Q: The target is a probable phosphoglycerate mutase from Bacillota: MKLFIVRHGETDWNTVKRIQGQTDTNLNENGVRLAELTAEGLSDTGFDYIFSSPLKRARKTAEIIRGARPLPIFEDDRLKEMFFGDYEGTTKAERPEDCCITTLFKDAGNYVPENGAESIEDLVKRAQAFLDERIYPLEEVKSDANILVLGHGALNKALMTCLMHWAKKDFWGYVQQKNCTVTIFEIKAGEATLVEPGKTFYE

The starting binder is a nanobody (VHH), numbered sequentially along its chain: EVQLVESGGGLVQPGRSLTLSCAASGFTISNAILGWYRQAPGKQRELVAAIALGMISYADSVKGRFTISRDNAKNSIYLQMNSLRPEDTALYYCAAHDVRRRRDYWGQGTQVTVSS

Computed backbone of the complex, before any changes:
Amino acid sequence: MKLFIVRHGETDWNTVKRIQGQTDTNLNENGVRLAELTAEGLSDTGFDYIFSSPLKRARKTAEIIRGARPLPIFEDDRLKEMFFGDYEGTTKAERPEDCCITTLFKDAGNYVPENGAESIEDLVKRAQAFLDERIYPLEEVKSDANILVLGHGALNKALMTCLMHWAKKDFWGYVQQKNCTVTIFEIKAGEATLVEPGKTFYE
Amino acid sequence: EVQLVESGGGLVQPGRSLTLSCAASGFTISNAILGWYRQAPGKQRELVAAIALGMISYADSVKGRFTISRDNAKNSIYLQMNSLRPEDTALYYCAAHDVRRRRDYWGQGTQVTVSS
């Protein structure tokens, strides 16, 4: 089966690099446009299942990509973005240079959460639980199923970490996650292979 | 031939309940994605509730009032609609996505009218 992991469309907080986490921001106009271009690019894909983070920016992106398909979107709280605690709503200039957020992005293997932020270990744990409970069992239903998962920048890396068995230090890997980036894995007999490392349907 | 046949619609007063039924024939529902959709006059068809395996989804407007269920032995799905409101007035459709065939099936619809 194929797993299409997609990051939500653009928000105003993306354009100013303000940490969103689980703060429930909306897509901006460009975010809707990017989601529409992505929906067009995926229009020939026969999806069988659609999962989404319940956060508005992800849910709206999933709705746009779903289009006219008579498929439900199954929300799952485990697909919410990493929680950034007191750092939510801040830009880099508003944070101390030596705060844990700097370590998260520059040296993930040494990240220790502070001020209510979520650990990489807890993020990966809930991503693994989602895969085990919701994704892997679907291979028994249809071995060539196409599955859409709408997530977020850090959450999608946690899913990929689980699928590829990456170490914590390699959490960010080499796969870039722009808004509406589509990453595709093939899952066969419970083993994942990266088929598409990252594709956008816009410039 | 695949058929989905809805029943249980009608005229009901606000605050009352109805149960919709959908009987499937020509395929087995156990591995399908099953749903109830509704369409009010002049509006787009919207998902009301869906069930697949151990997963259930509801539209925000019906959460806490409507319950989807299925009976695999009767090859049927149900929608229990409690605390009905005038805005629930619509033609209600049963739908199924046959995952193995990647095919979508629709019923003809059953009318629900909520009015005093």
């Amino acid at each position: 089966m194929k797993l299409f992991i997609v990051r939500h469309g653009e928000t105003d907080w993306n354009t100013v690099k303000r940490i969103q986490g689980q703060t429930d921001t909306n897509l901006n106009e460009n975010g809707v446009r990017l989601a529409e271009l992505t929906a067009e690019g995926l229009s020939d894909t026969g999806f069988d299942y659609i999962f989404s983070s319940p956060l508005k920016r992800a849910r709206k992106t999933a709705e746009i990509i779903r289009g006219a398909r008579p498929l439900p979107i199954f929300e799952d709280d485990r697909l919410k973005e990493m929680f950034f605690g007191d750092y939510e709503g801040t830009t880099k200039a508003e944070r101390p240079e030596d705060c844990c957020i700097t370590t998260l992005f520059k040296d993930a293997g040494n990240y220790v959460p502070e001020n209510g932020a979520e650990s990489i270990e807890d993020l990966v744990k809930r991503a693994q639980a989602f895969l085990d409970e919701r994704i892997y069992p679907l291979e028994e239903v249809k071995s060539d199923a196409n599955i859409l998962v709408l997530g977020h920048g850090a959450l999608n890396k946690a899913l990929m970490t689980c699928l590829m068995h990456w170490a914590k230090k390699d959490f960010w890997g080499y796969v870039q996650q722009k808004n509406c980036t589509v990453t595709i894995f093939e899952i066969k007999a419970g083993e994942a292979t990266l088929v598409e490392p990252g594709k956008t349907f816009y410039e | 031939e695949v058929q989905l046949v809805e029943s249980g619609g009608g005229l009901v007063q606000p605050g009352r309940s109805l149960t919709l039924s959908c009987a499937a024939s020509g395929f087995t529902i156990s591995n399908a994605i099953l749903g109830w959709y509704r369409q009010a006059p002049g509006k787009q068809r919207e998902l009301v509730a869906a069930i697949a395996l151990g997963m259930i989804s509801y539209a925000d407007s019906v959460k806490g009032r409507f319950t989807i269920s299925r009976d695999n032995a009767k090859n049927s799905i149900y929608l229990q609609m409690n605390s009905l409101r005038p805005e629930d007035t619509a033609l209600y459709y049963c739908a199924a996505h046959d995952v193995r065939r990647r095919r979508d099936y629709w019923g003809q619809g059953t009318q629900v009218t909520v009015s005093s």

Where do the two meet?

A: The nanobody covers a largely hydrophobic patch, made of target Tyr49 and Phe51 on a strand, the loop from Pro70 to Phe74, and helical Val141. Charged target residues Asp48, Arg134 and Lys142 also belong to the site. All three binder CDRs take part, with help from the framework. Every structure and outcome here is computed, and none is measured experimentally.

Q: What happens with binder Gly54 to Asp and Ile56 to Thr, both in CDR2?

A: This mutant is superior by the score and becomes the working design, carrying both substitutions forward. Gly54 only grazes target Arg134, whereas the Asp54 carboxylate forms a salt bridge with it. Position 56 brushes target Phe74 either way, and binder Arg102 loses a hydrogen bond to the target's Asp144 backbone. The new charge pair is a plausible explanation, though this comparison cannot separate the substitutions.

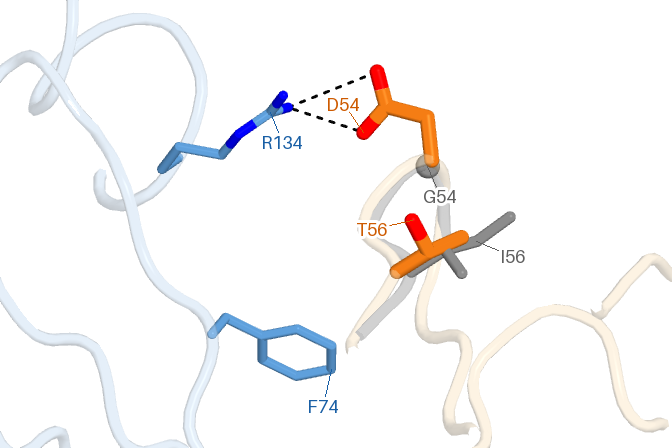
Gly54 to Asp and Ile56 to Thr, with old side chains in gray, new ones in orange, and target Phe74 and Arg134 in blue. Dashes in these pictures mark polar contacts in a single prediction; the discussion ignores those that don't recur across predictions.

Q: And Ala50 to Val with Met55 to Asn, also in CDR2?

A: The pair is predicted to be strongly deleterious. In the working design, Ala50 rests on target Pro72, and Met55 lies against target Phe51, Phe74 and Arg134. The mutant cannot be placed reliably, so crowding at 50 and lost hydrophobic contact at 55 are only possibilities.

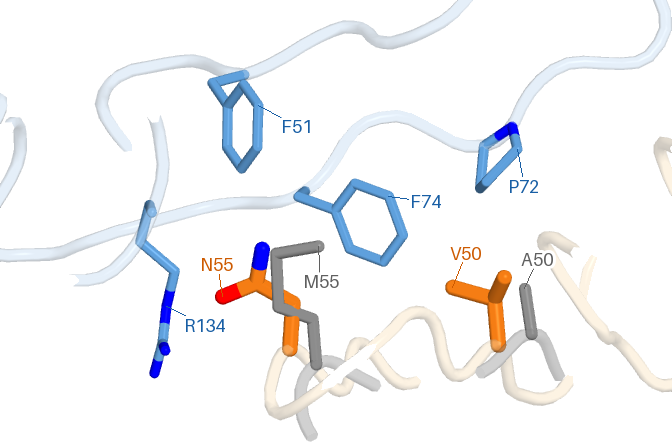
Ala50 to Val and Met55 to Asn, with target Phe51, Pro72, Phe74 and Arg134.

Q: What about Ala50 to Leu with Arg102 to Gln in CDR3?

A: By the score, it is far inferior. Gln102 replaces a salt bridge to target Asp48 with a hydrogen bond and gives up the bond to the target's Gly46 backbone. Leu50 still meets target Pro72, but binder Leu47 no longer does, and binder Tyr37 and Ser57 lose their hydrogen bonds to that loop's backbone. The bulkier leucine may push the loop away, although its effect is not isolated.

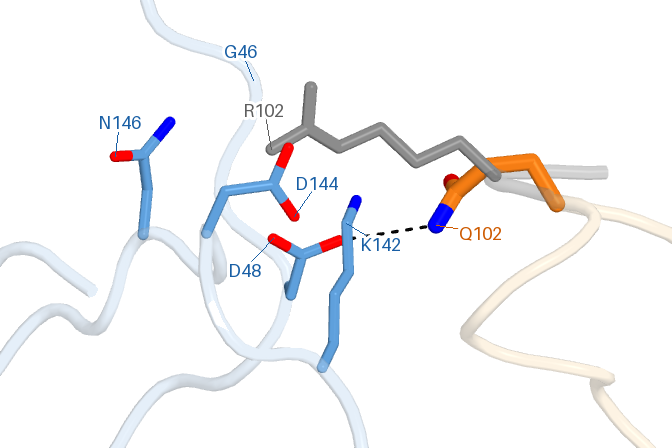
Arg102 to Gln near target Gly46, Asp48 and Lys142.

Q: How does Ile33 to Asn in CDR1 fare with Asp54 to Glu?

A: It is predicted to be deleterious. Ile33 sits against target Tyr49 and Pro72; Asn33 keeps Tyr49, trades Pro72 for Leu71 and hydrogen-bonds to the Asp48 backbone. Glu54 loses the Arg134 salt bridge despite having the same charge, suggesting that length matters. Binder Val99 and Arg100 also lose contacts with target Val141.

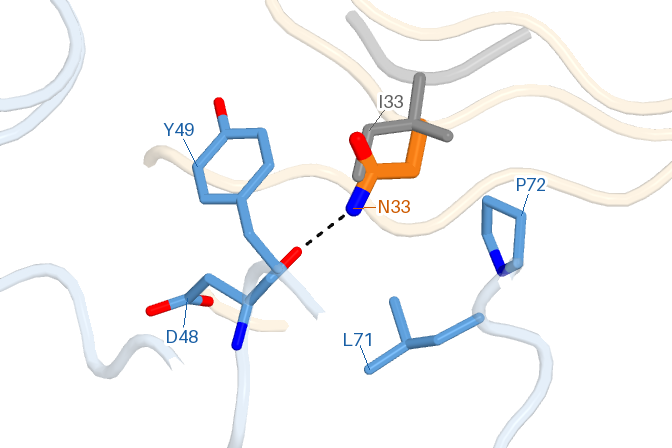
Ile33 to Asn among target Asp48, Tyr49, Leu71 and Pro72.

Q: What does Met55 to Ile do alone?

A: The mutant is inferior by the score. Isoleucine touches the same target residues, Phe51, Phe74 and Arg134, so the contacts do not explain the drop. Perhaps flexible, unbranched methionine fits the aromatic rings more closely.

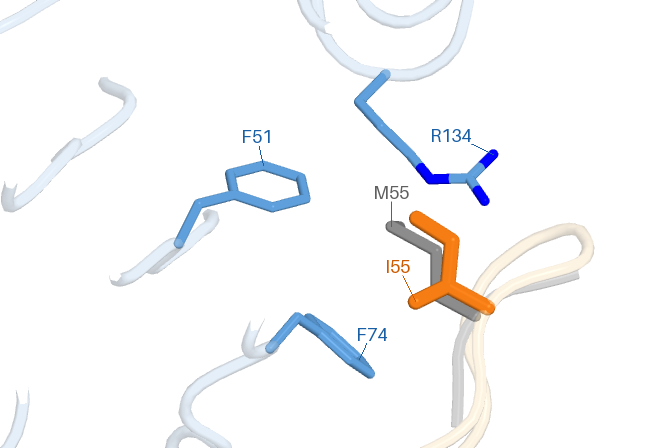
Met55 to Ile beside target Phe51, Phe74 and Arg134.

Q: And Met55 to Tyr with Arg102 to Asn?

A: A strongly deleterious effect is predicted. Tyr55 keeps methionine's partners and adds hydrogen bonds to target Asp76, Arg78 and Arg134, while Asn102 retains none of arginine's steady contacts. The binder also loses the Asp54 salt bridge, Tyr37's bond to target Pro70 and His97's contact with target Leu71. New hydrogen bonds at one spot can come with losses across the interface.

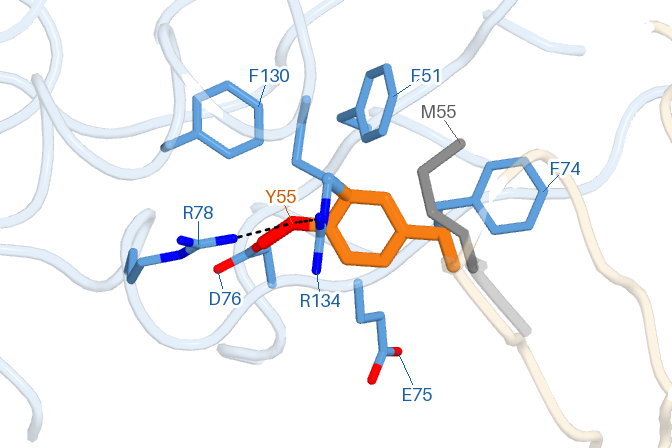
Met55 to Tyr with target Phe51, Phe74, Asp76, Arg78 and Arg134.

Q: What about Met55 to Leu?

A: Leucine is inferior by the score. It too preserves the contacts with target Phe51, Phe74 and Arg134. With two branched hydrophobic replacements falling short, side-chain shape seems to matter here.

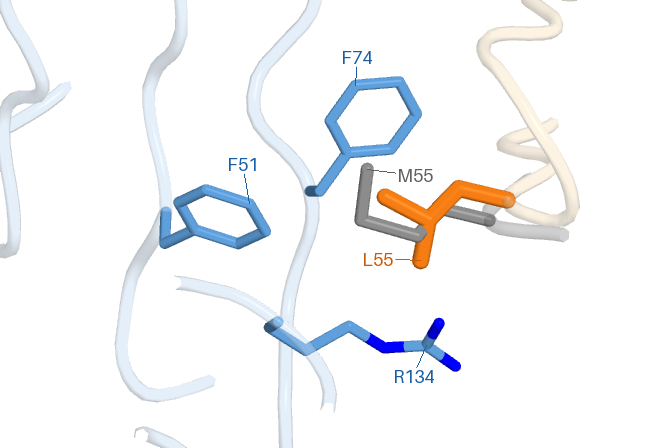
Met55 to Leu against target Phe51, Phe74 and Arg134.

Q: What comes of Asp54 to Gln with Arg100 to Glu in CDR3?

A: Together they are predicted to be deleterious. Uncharged Gln54 has no lasting contact with target Arg134. Arg100's hydrogen bond to the target's Val141 backbone goes, as does binder Val99's packing there, while Glu100 bonds through its backbone to target Lys142. Either substitution could be responsible.

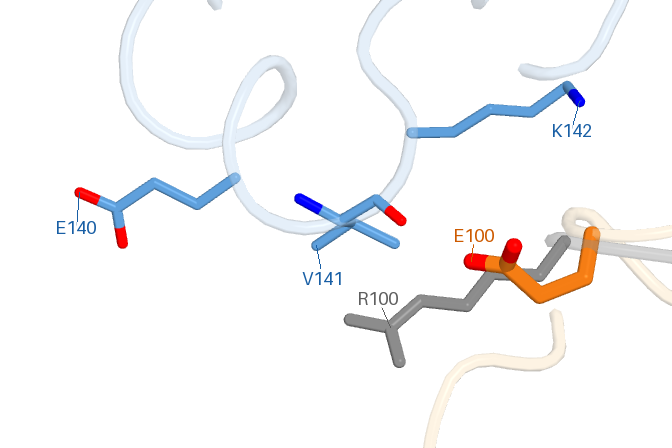
Arg100 to Glu near target Glu140, Val141 and Lys142.

Q: How about Asp104 to Leu in CDR3?

A: This substitution is predicted to be beneficial, and it joins Asp54 and Thr56 in the working design. Both side chains lie against target Pro70, but leucine probably suits the nonpolar ring better than a carboxylate, which is costly to shield from water. The gain comes even though binder His97 loses contact with target Leu71 and binder Val99 loses its backbone bond to target Lys142.

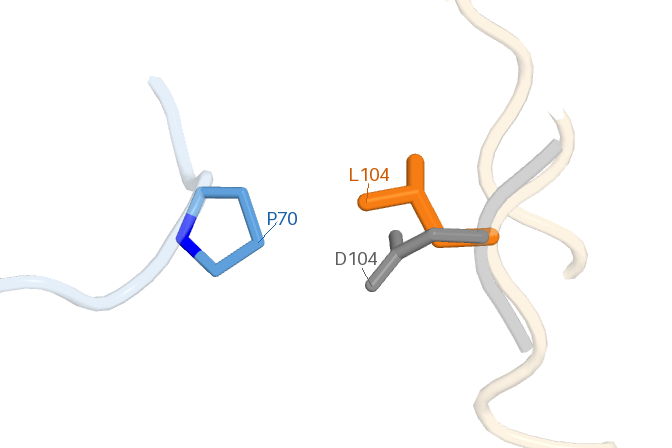
Asp104 to Leu beside target Pro70.

Q: What about Thr28 to Ser in CDR1 with Thr56 to Ile?

A: The pair is predicted to be neutral, so the working design stands. Neither residue at 28 engages the target, and position 56 only skims target Phe74. Binder Met55 gains a contact with target Tyr49, without evident benefit.

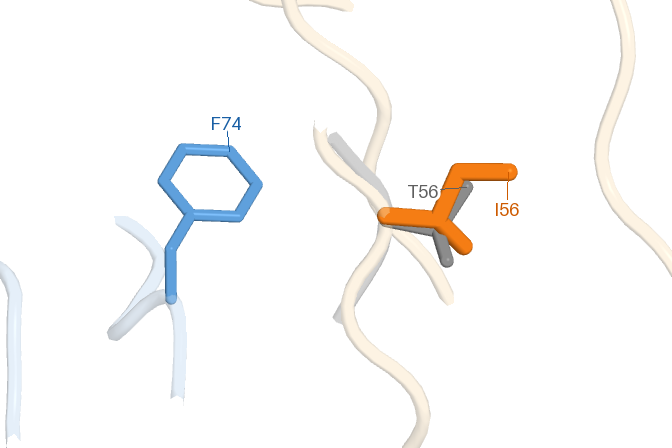
Thr56 to Ile beside target Phe74.

Q: And Ile33 to Met with Met55 to Leu?

A: That mutant is far inferior by the score. Met33 adds target Phe74 to isoleucine's partners, Tyr49 and Pro72, and Leu55 keeps its predecessor's contacts. Packing on target Val141 shifts from binder Asn31 and Val99 to Leu53. Leu55 alone is less damaging in the earlier working design, so Met33 may add to the cost.

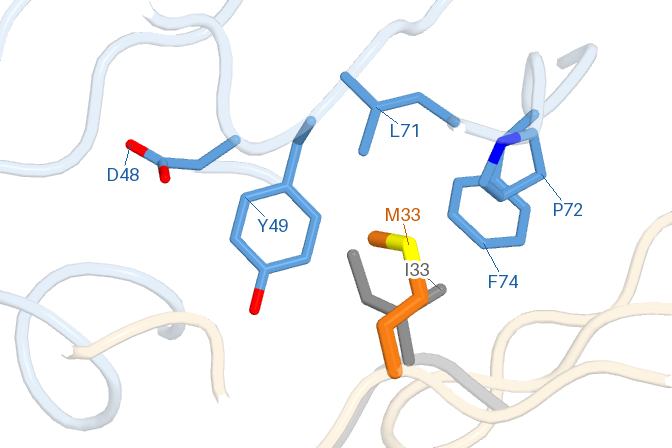
Ile33 to Met among target Tyr49, Leu71, Pro72 and Phe74.

Q: What happens with Ile33 to Arg and, in CDR2, Leu53 to Val?

A: They are predicted to be strongly deleterious, and no dependable bound arrangement emerges. Leu53 only grazes target Leu138, whereas Ile33 is seated on target Tyr49 and Pro72. A long, charged arginine may fit that nonpolar surface poorly, but there are no reliable new contacts to confirm it.

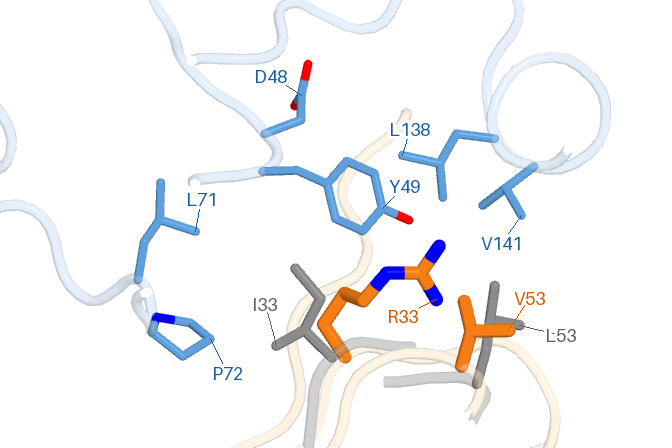
Ile33 to Arg and Leu53 to Val, laid onto the working design's pose, with target Tyr49, Pro72, Leu138 and Val141.

Q: What does Thr56 to Met do?

A: It is about level with the working design by the score. Like threonine, methionine makes only glancing contact with target Phe74, so its extra length appears to go unused.

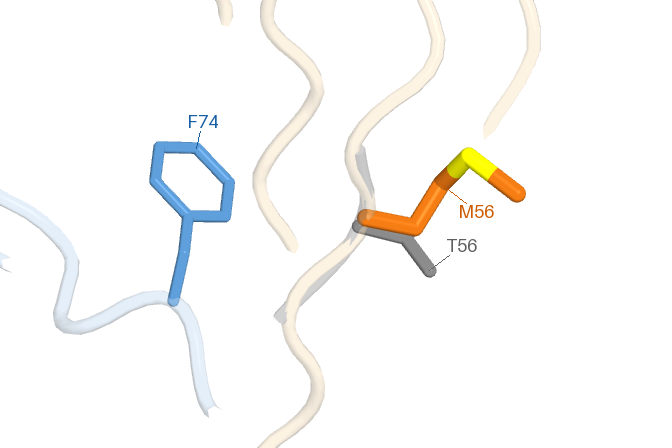
Thr56 to Met near target Phe74.

Q: And Thr56 to Ile by itself?

A: The prediction is again neutral. Contact with target Phe74 stays marginal, and binder Arg102 loses its bond to the target's Gly46 backbone. Since restoring the starting isoleucine changes little, Asp54 probably accounts for the first mutant's gain.

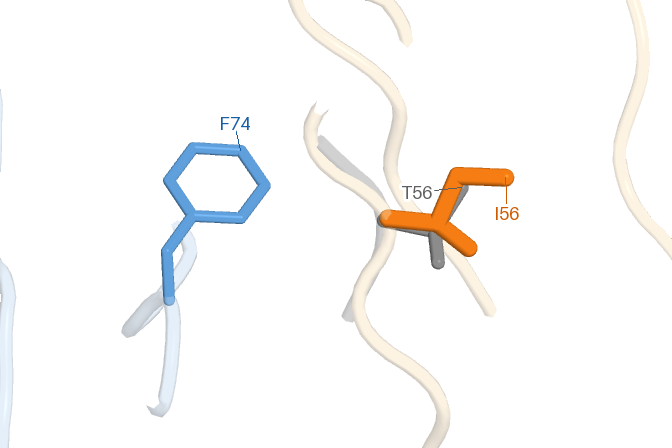
Thr56 to Ile with target Phe74.

Q: How does Arg102 to Ser compare?

A: The score puts it roughly even with the working design. Serine gives up the salt bridge to target Asp48 and the bond to Gly46, but hydrogen-bonds to target Lys142, which loses its bond to binder Arg100's backbone. Arg102 holds a positive charge near that lysine, so relief of repulsion may offset the losses.

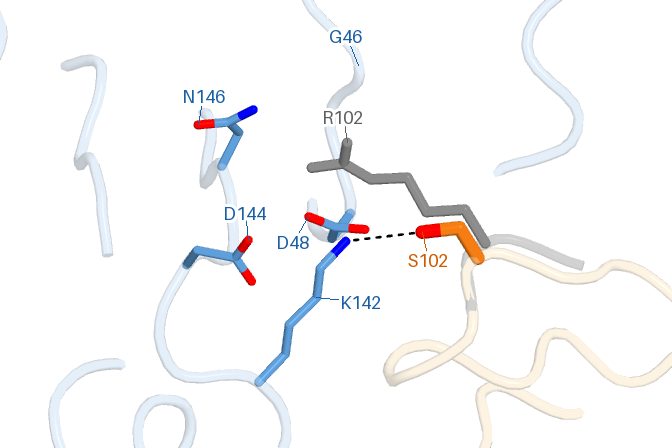
Arg102 to Ser near target Gly46, Asp48 and Lys142.

Q: What about Leu53 to Arg with Asp54 to Pro?

A: This combination is inferior by the score. Arg53 loses leucine's light touch on target Leu138, and Pro54 merely brushes target Arg134. The missing salt bridge is a likely contributor, though proline's backbone constraint or the new charge at 53 could also matter.

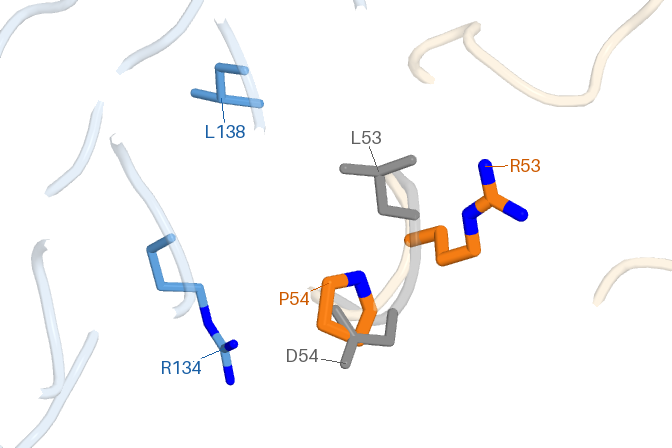
Leu53 to Arg and Asp54 to Pro with target Arg134 and Leu138.

Q: And Ser30 to Arg in CDR1?

A: It is predicted to be neutral. Neither side chain makes a lasting contact with the target, which probably explains the tolerance.

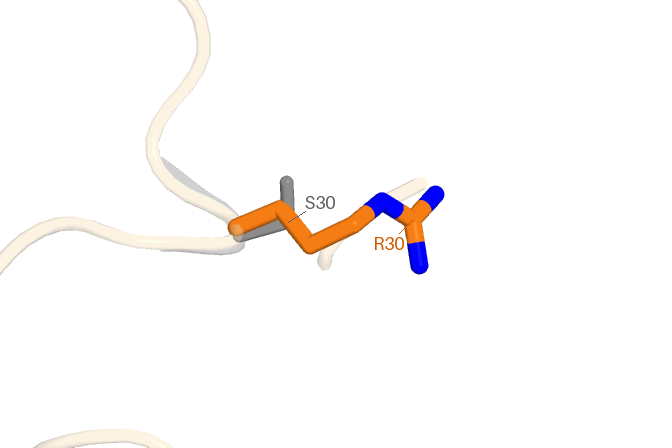
Ser30 to Arg, with no target residue close enough to draw.

Q: What about Ala52 to Asp in CDR2 with Arg100 to Leu?

A: The mutant is comparable by the score and is not carried forward. Asp52 lies against target Phe74 as alanine does. Leu100 loses arginine's packing on target Val141 but keeps the backbone bond to Lys142, which needs no particular side chain. Elsewhere, binder Tyr37 gains packing on target Pro70, while binder Asn31 and Arg102 lose contacts with Val141 and Gly46, respectively. Opposing effects could be cancelling.

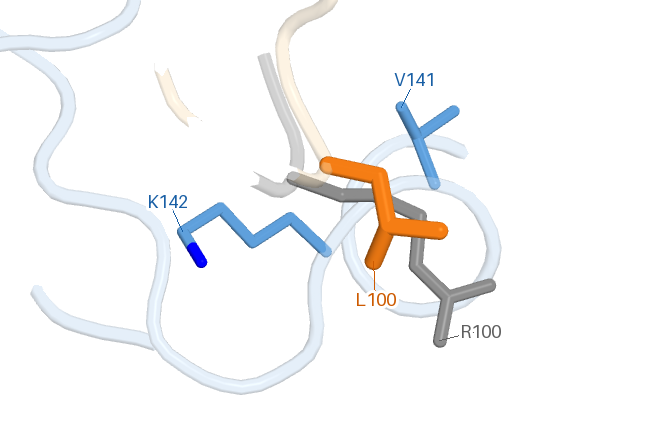
Arg100 to Leu beside target Val141 and Lys142.

Q: Which design ranks highest overall?

A: The one carrying Gly54 to Asp, Ile56 to Thr and Asp104 to Leu. It is far superior to the start by the score, and its interface is predicted with confidence. Its sequence is: EVQLVESGGGLVQPGRSLTLSCAASGFTISNAILGWYRQAPGKQRELVAAIALDMTSYADSVKGRFTISRDNAKNSIYLQMNSLRPEDTALYYCAAHDVRRRRLYWGQGTQVTVSS

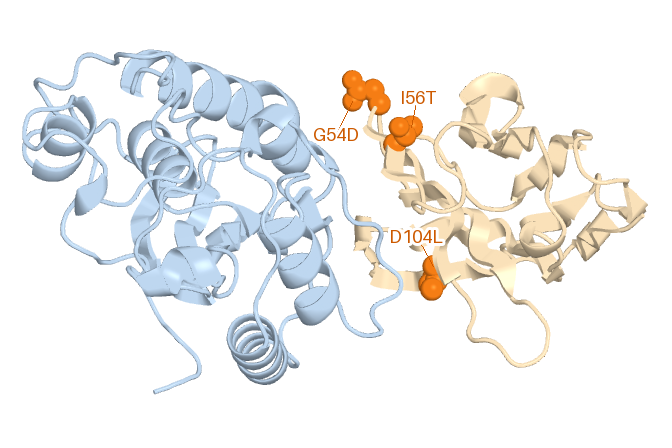
The whole final complex, with the target in pale blue, the binder in pale orange and the side chains that differ from the start as orange spheres.

Q: What does this target want from a binder?

A: The predictions favor closely fitted nonpolar side chains: binder Met55 against target Phe51 and Phe74, Leu104 on Pro70, Ile33 on Tyr49 and Pro72, and a small Ala50 on Pro72. Single substitutions support the choices at 55 and 104, while those at 33 and 50 rest on paired changes. A short acidic side chain, Asp54, appears best suited to target Arg134. Around these, binder Tyr37 and Ser57 hydrogen-bond to the target loop's backbone, and Val99 lies against target Tyr49 and Val141.

The predictions disfavor branched replacements at 55 and a carboxylate at 104. Less certainly, they argue against bulk at 50, polar or longer residues at 33, and losing the salt bridge at 54. Binder positions 28, 30 and 56 tolerate the substitutions tried, and 102 accepts serine, so they offer room for variation with little expected change in binding.